# Mutational Analysis of a Minibinder Against a Bacterial Capsular Biosynthesis Protein

Target, a bacterial capsular biosynthesis protein or a domain of it: MKENYANYIYVDLDGTLCPLKGQGERYEDLPANEEVIRRLLVARKQGYQIVIHTARNMRTYQGELSRINIETAPCILEWLKKRNVPFDGLLVGKPWPGPRGYYVDDRTVRPDEFVRLDEEGIRTLLMGPEAGGI

Starting minibinder, 69 residues: SDFYYSTVYAALASFAYKIKKQKNDPDVPEKDIISEKQAKKFKKFLRNLLKEVDDEDLRKFIIYVLNLQ

The two are predicted to dock like this:
Amino acid sequence: MKENYANYIYVDLDGTLCPLKGQGERYEDLPANEEVIRRLLVARKQGYQIVIHTARNMRTYQGELSRINIETAPCILEWLKKRNVPFDGLLVGKPWPGPRGYYVDDRTVRPDEFVRLDEEGIRTLLMGPEAGGI
Amino acid sequence: SDFYYSTVYAALASFAYKIKKQKNDPDVPEKDIISEKQAKKFKKFLRNLLKEVDDEDLRKFIIYVLNLQ
């Protein structure tokens, strides 16, 4: 049996859809990254499901998902609506890699690459230079 | 999408559990107590969410949680 799998874009929140929060700032007041939003709207029209995947407050609450669920997720959902961010899902509880950590993944682009490249450009980037560039 | 509803269900379940536990268990540490202010904020979120949700099971769960102390 062949299933028709949905295609997803998992998009980060802090440092991607909004800036990193500074001292004295509140999450609810953060501006949205309009260039990322524009690109997400394009991707959604292309058939992608947009899922926000975030480590927000995982350090603060020491990975305690119940507090993330009650305090962080509602705040995020309200902010997403306030800023008209296109999304089909929210996934909290992304592991926080620590102050000097990072993620290694073959299916990842930087926010500036996402904004700059179209679908073909992203495919070329992820599949390697043999397809040519821009 | 499934990720949106599962996150909302997790939030509802987490809140209901903590509220019931603190009501029925005198030994819950103060740091684990949902304050009146926090509960009010979460319930405001739920009332706004209820305006947008069509799923009858989810609507019933939201209403149930709204009626907890």

The site had a helical face, where the target's nonpolar Ile70, Pro74 and Leu77 lay between its charged Glu64 and Lys81, and an adjoining strand region that included Tyr8, Val51 and Leu90. The binder's first helix spanned both parts, while its second lay along the helical face.

All structures, and every gain, loss or neutral effect described here, were computed rather than measured. Each mutant was made from, and compared with, the best design so far, called the incumbent. All mutations were in the binder, and target residues are identified as such.

## The two binder helices

Introduced into the starting design, Ala11→Lys and Phe45→Tyr produced a large loss in predicted binding. Ala11, in the first helix, had rested against target Asn69, and Phe45, in the second, against target Pro74, Leu77 and Glu78. The mutant could not be placed reliably on the target. Both mutations added polar groups that may have been costly to bury, but their effects were not separated.

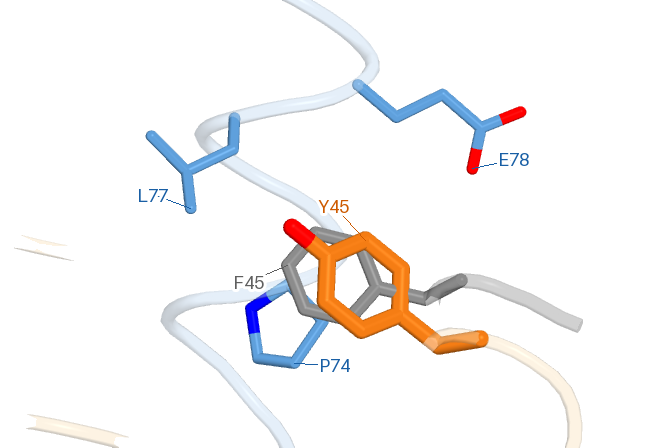
Phe45→Tyr beside target Pro74, Leu77 and Glu78, with the old side chain gray, the new one orange and target residues blue. Only one of the repeated predictions is pictured each time, with dashes for its possible hydrogen bonds; only those that persist from model to model count as bonds in the text.

Predicted binding after Val8→Ile was about the same. Either side chain only grazed target Leu77 from the first helix, so the extra carbon apparently found little to cover. Val8 was retained.

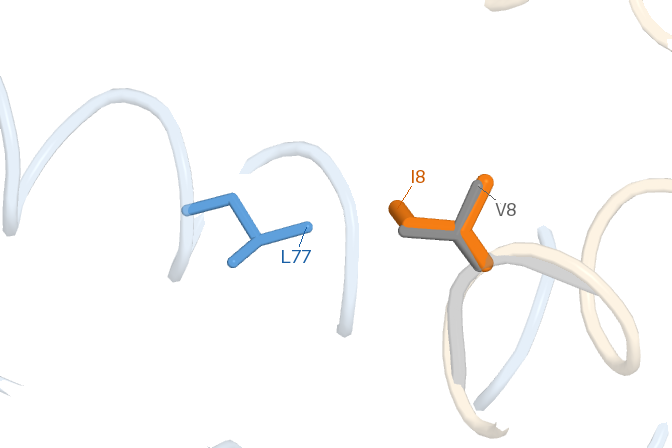
Val8→Ile beside target Leu77.

For Phe3→Ile with Phe15→Ile, the computed verdict was much worse binding. In the first helix, Phe3 had covered target Tyr8, Tyr10, Val51, Gly89 and Leu91, while Phe15 met target Ile70. No dependable complex emerged. Isoleucine is hydrophobic, but its branched shape may have replaced a flat ring poorly at either site.

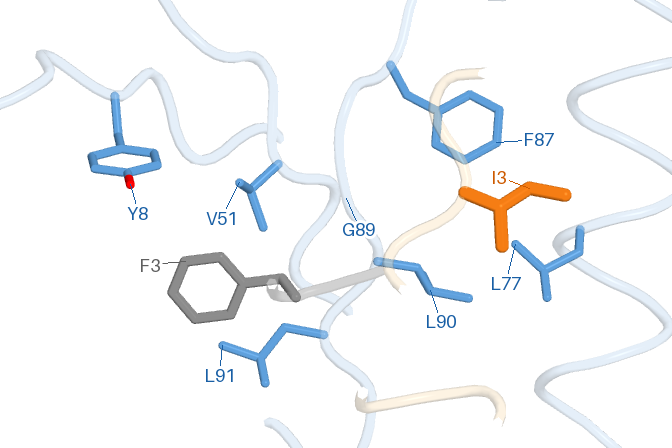
Phe3→Ile, overlaid on the incumbent's pose, near target Tyr8, Val51, Gly89 and Leu91.

After Ser1→Asn, Lys31→Gln and Phe45→Val, the binder showed a large loss in predicted affinity. Ser1 had hydrogen-bonded to the backbone of target Asp88, and the loop residue Lys31 had brushed target Arg67. Valine probably could not span the helical surface that Phe45 had covered, although the uncertain pose and the accompanying mutations left the cause open.

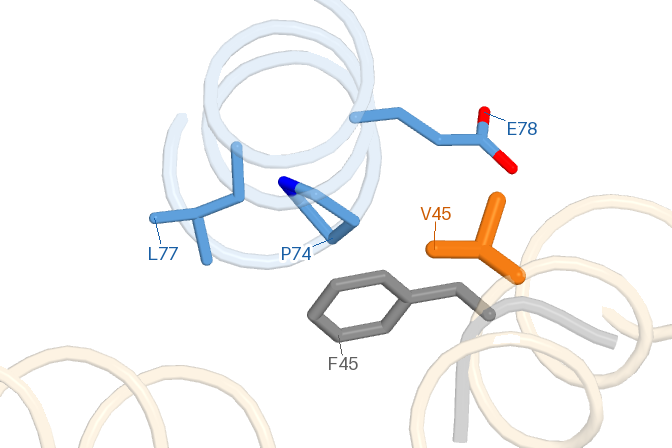
Phe45→Val beside target Pro74, Leu77 and Glu78.

Modelling of Phe3→Leu indicated essentially unaltered binding. Of the ring's partners on the strands, leucine kept only target Val51. That so little changed suggested that an aromatic ring was not essential here. The incumbent nevertheless kept Phe3.

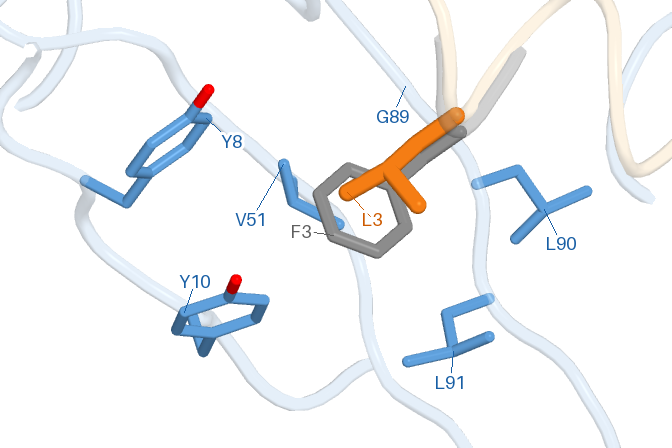
Phe3→Leu among target Tyr8, Tyr10, Val51 and Leu91.

As a result of Phe42→Arg and Glu52→Phe, expected affinity decreased sharply. From the second helix, Phe42 had lain against target Ile70 and Pro74, and Glu52 had formed a salt bridge with target Lys81. The mutant had no well-defined bound position. Placing a charge on a nonpolar patch and removing one from an ion pair were both plausible causes.

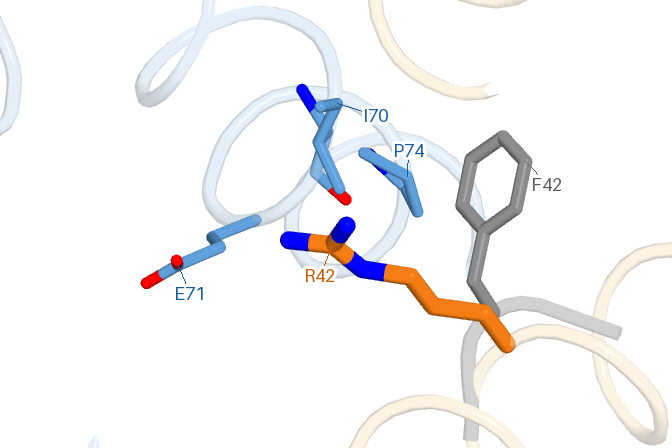
Phe42→Arg, overlaid on the incumbent's pose, near target Ile70, Glu71 and Pro74.

## Around target Asn69 and Ile70

Introduced together, Phe3→Ile, Ser14→Tyr and Ile34→His produced a large loss in modelled binding. Ser14, in the first helix, had fitted against target Ser66 and Ile70 and hydrogen-bonded to target Asn69, while the loop residue Ile34 skimmed target Ile70. Tyrosine may have been too bulky, but no trustworthy pose was available to show this, and Ile3 had also appeared in an earlier weakened mutant.

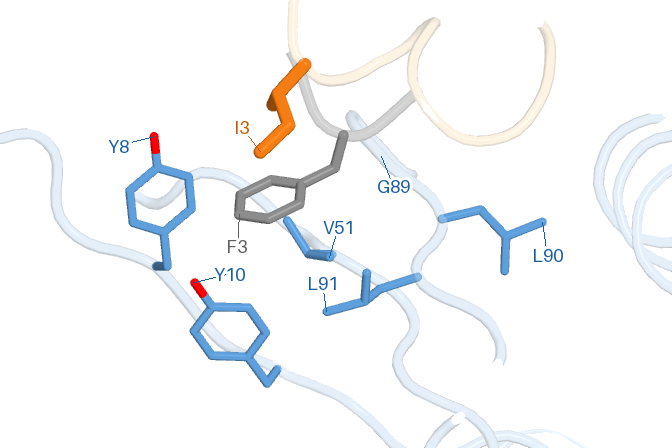
Phe3→Ile, overlaid on the incumbent's pose, near target Tyr8, Tyr10, Val51 and Leu91.

Predicted binding after Ser14→Ala was weaker. Alanine preserved the contacts with target Ser66 and Ile70 but lacked the hydroxyl that had bonded to target Asn69. The likely explanation was that it gave up this bond and supplied nothing in return.

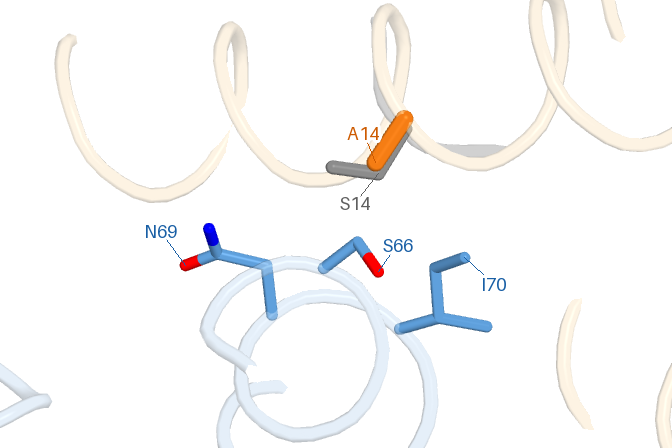
Ser14→Ala beside target Ser66, Asn69 and Ile70.

For Ala10→Gln, the computed verdict was roughly steady binding. Both residues made only glancing contact with target Asn69, suggesting that this first-helix position lay at the rim of the interface. Phe3 lost its contact with target Leu91 at no evident cost. The mutation was not kept.

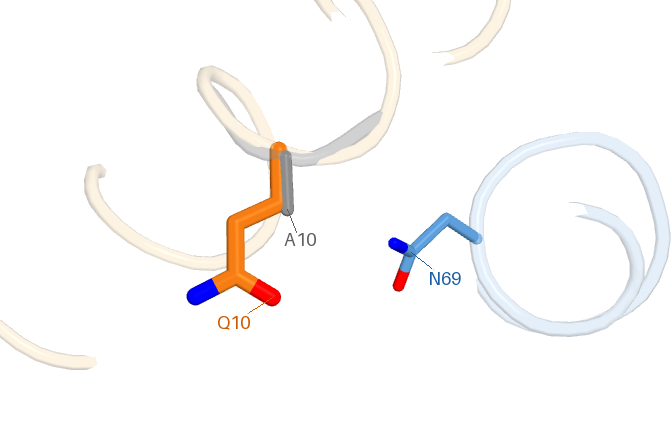
Ala10→Gln beside target Asn69.

After Phe3→Trp, Lys18→Val and Ile34→Tyr, the binder showed lower predicted affinity than the incumbent. Lys18, in the first helix, had touched target Ile70 and formed a salt bridge with target Glu64, which valine could not reproduce. The larger rings at positions 3 and 34 might also have crowded the interface, but the mutant's placement was too uncertain to tell.

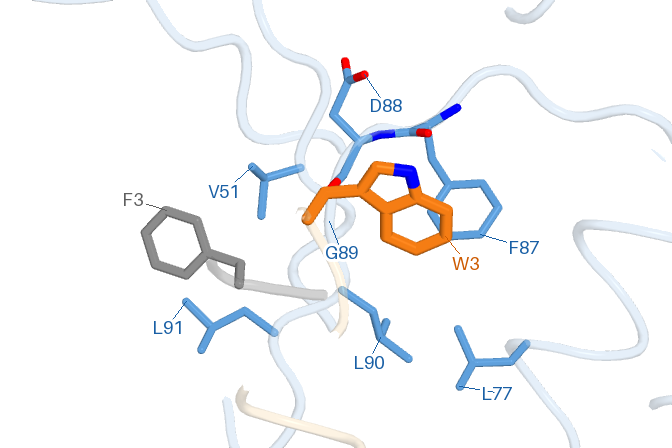
Phe3→Trp, overlaid on the incumbent's pose, near target Val51, Phe87, Asp88 and Leu91.

Modelling of Ala11→Met indicated improved binding. Alanine had reached only target Asn69, whereas methionine also extended to target Ala73, Pro74 and Leu77. Its flexible, nonpolar chain apparently filled space that alanine had left empty. Elsewhere, Ile33 gained a backbone hydrogen bond to target Arg67, Ile34 settled against target Ile70, and Gln38 met target Glu71. This mutant became the incumbent.

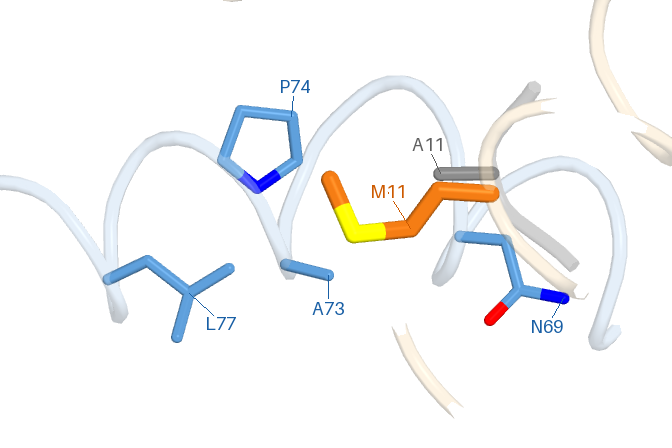
Ala11→Met among target Asn69, Ala73, Pro74 and Leu77.

## The first helix and the following loop

As a result of Thr7→Phe, Met11→Phe and Lys18→Gln, expected affinity decreased greatly. Thr7 had contacted target Leu90 and hydrogen-bonded to its backbone. The mutations removed that hydroxyl, exchanged the pliable Met11 for a rigid ring, and neutralized the partner of target Glu64. Any of these could have contributed, and no reliable complex was found.

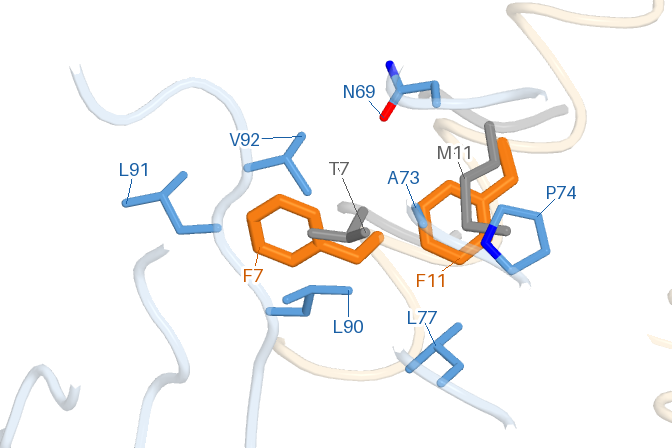
Met11→Phe and Thr7→Phe near target Asn69, Ala73, Pro74, Leu77 and Leu90.

Introduced into the incumbent, Lys31→Phe and Asp32→Ala produced a loss in predicted binding. Loop position 31 kept its backbone hydrogen bond to target Arg67. Alanine at 32 only brushed that arginine and removed a negative charge near target Glu64, which would ordinarily be helpful. The contacts did not explain the loss.

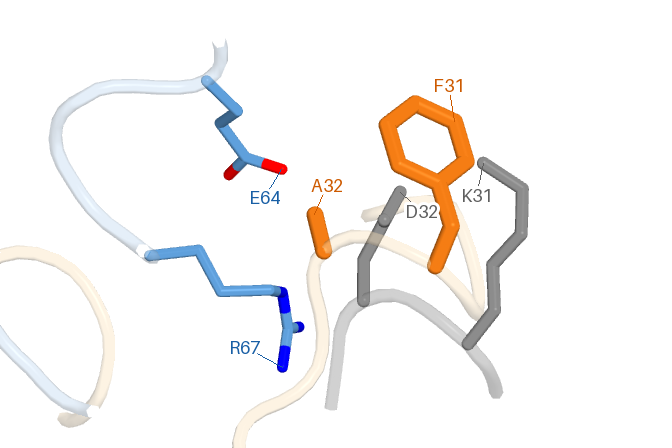
Lys31→Phe and Asp32→Ala near target Glu64 and Arg67.

Computed binding after Met11→Arg was far weaker. Arginine is long and flexible like methionine, but its charge was presumably ill suited to the nonpolar surface of target Ala73, Pro74 and Leu77. The mutant could not be positioned with confidence, and Met11 stayed.

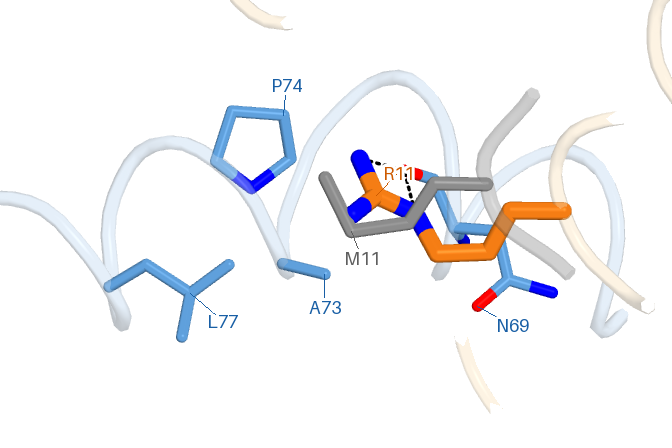
Met11→Arg among target Asn69, Ala73, Pro74 and Leu77.

For Ala10→Lys with Ser14→Pro, the computed verdict was improved binding. Lys10 lightly touched target Asn69 and Leu91. Pro14 stayed against target Ser66 and Ile70 but, like alanine earlier, gave up the hydrogen bond to Asn69, so that bond was not indispensable. Tyr4 traded contacts with target Leu77 and Phe87 for a backbone hydrogen bond with target Asp88, Thr7 reached target Leu77, and Lys18 bonded to target Ser66 while moving clear of target Arg67.

Proline usually disturbs a helix, but here it may have adjusted the fit favorably, although its effect was not separated from that of Lys10. Both mutations were carried forward.

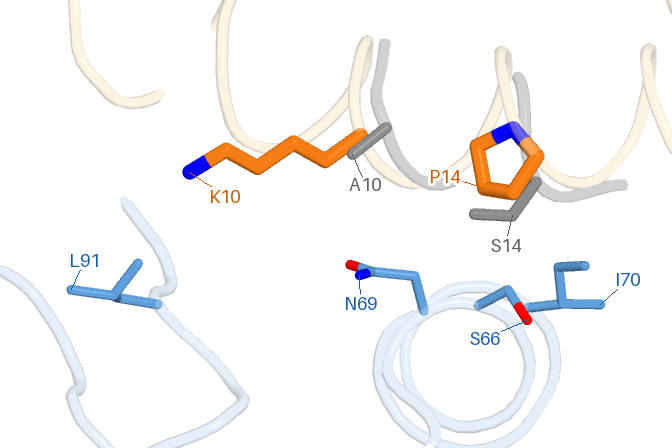
Ser14→Pro and Ala10→Lys near target Ser66, Asn69, Ile70 and Leu91.

## The charged flanks

After Lys10→Arg and Lys18→Arg, predicted affinity was about level with the incumbent's. Arg10 remained peripheral. Arg18 lost the salt bridge to target Glu64 and the hydrogen bond to target Ser66, and approached the like charge of target Arg67. Contacts gained between Tyr4 and target Phe87, and between Lys31 and target Arg67, may have compensated. Both lysines were retained.

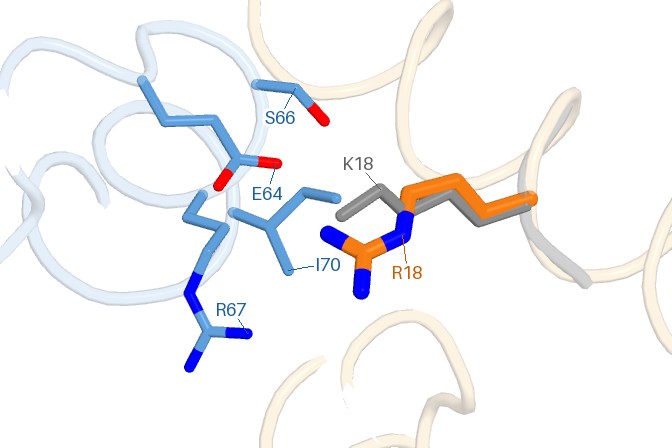
Lys18→Arg near target Glu64, Ser66, Arg67 and Ile70.

Modelling of Glu52→Val indicated severely impaired binding. Glu52 had lain alongside target Lys81 and paired with its charge, and without it no convincing pose remained. This single mutation pointed to the importance of the salt bridge, though valine's low helix propensity could also have mattered.

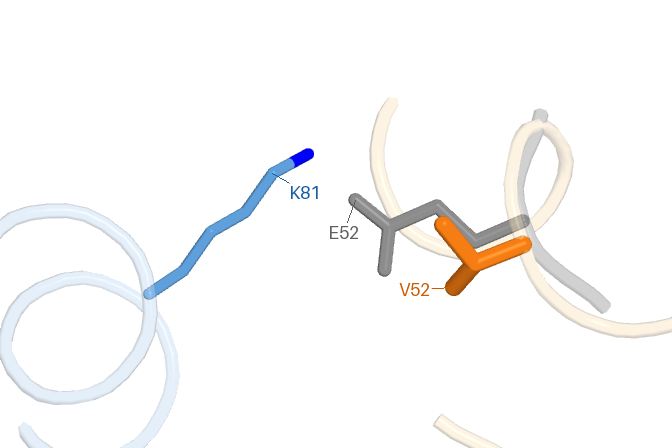
Glu52→Val, overlaid on the incumbent's pose, beside target Lys81.

## The first helix and the target strands

As a result of Phe3→Leu, Ser6→Gln and Asp27→Asn, predicted affinity increased. Leu3 kept target Tyr8 and Val51, lost Tyr10, and gained Gln49 and Asp88, while the binder's Tyr4 regained target Phe87. Neither helix position 6 nor loop position 27 made persistent contact with the target, before or after. Leu3 was the visible change at the interface, but alone it had been neutral in the starting design, so the gain could not be assigned to it. All three mutations were kept.

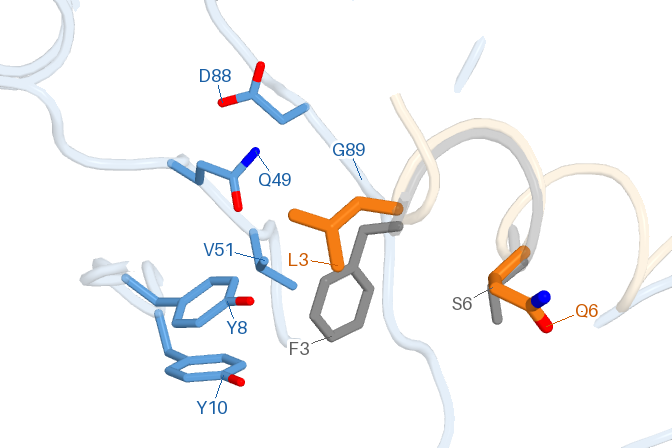
Phe3→Leu and Ser6→Gln, shown with target Tyr8, Tyr10, Gln49, Val51 and Asp88.

Introduced into this incumbent, Leu3→Phe, Lys10→Ala and Met11→Ala produced a large loss in predicted binding. Each restored a starting residue, and the bound arrangement became uncertain. Losing methionine's reach to target Ala73, Pro74 and Leu77 was a plausible contributor, given its earlier effect alone, but the other reversions could not be excluded.

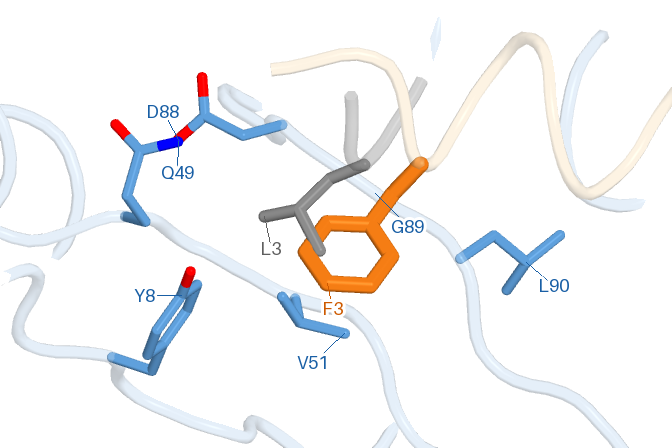
Leu3→Phe near target Tyr8, Gln49, Val51 and Asp88.

## The whole interface

The best design carried Phe3→Leu, Ser6→Gln, Ala10→Lys, Ala11→Met, Ser14→Pro and Asp27→Asn. Its interface was modelled with confidence, and its predicted binding was far better than that of the starting design.

Final sequence: SDLYYQTVYKMLAPFAYKIKKQKNDPNVPEKDIISEKQAKKFKKFLRNLLKEVDDEDLRKFIIYVLNLQ

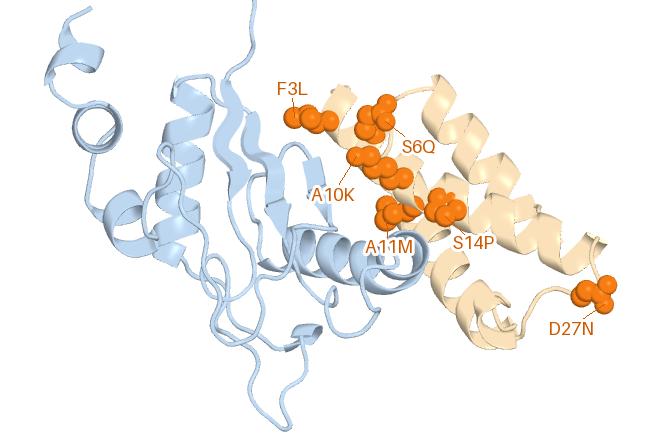
The final complex, with the target pale blue, the binder pale orange and side chains that differ from the start as orange spheres.

The predictions favored nonpolar coverage of the target's helical face, with complementary charges at its flanks. The clearest preferences, each supported by single mutations, were for a flexible hydrophobic methionine at position 11, reaching target Ala73, Pro74 and Leu77, and for glutamate at 52, opposite target Lys81. Position 3 accepted leucine or phenylalanine against the strands. Position 14 suited a compact residue, either serine or, together with Lys10, proline.

The best design also kept Phe15, Phe42 and Phe45 over target Ile70, Pro74 and Leu77, hydrogen bonds from Tyr4 and Thr7 to the target backbone, and Lys18 opposite target Glu64, although none of these was tested alone.

The predictions disfavored arginine at 11, alanine at 14 and valine at 52. Less certainly, because the evidence came from combined mutations, they argued against isoleucine or tryptophan at 3, large rings at 7, 11 and 14, uncharged residues at 18, and replacing the phenylalanines on the helical face.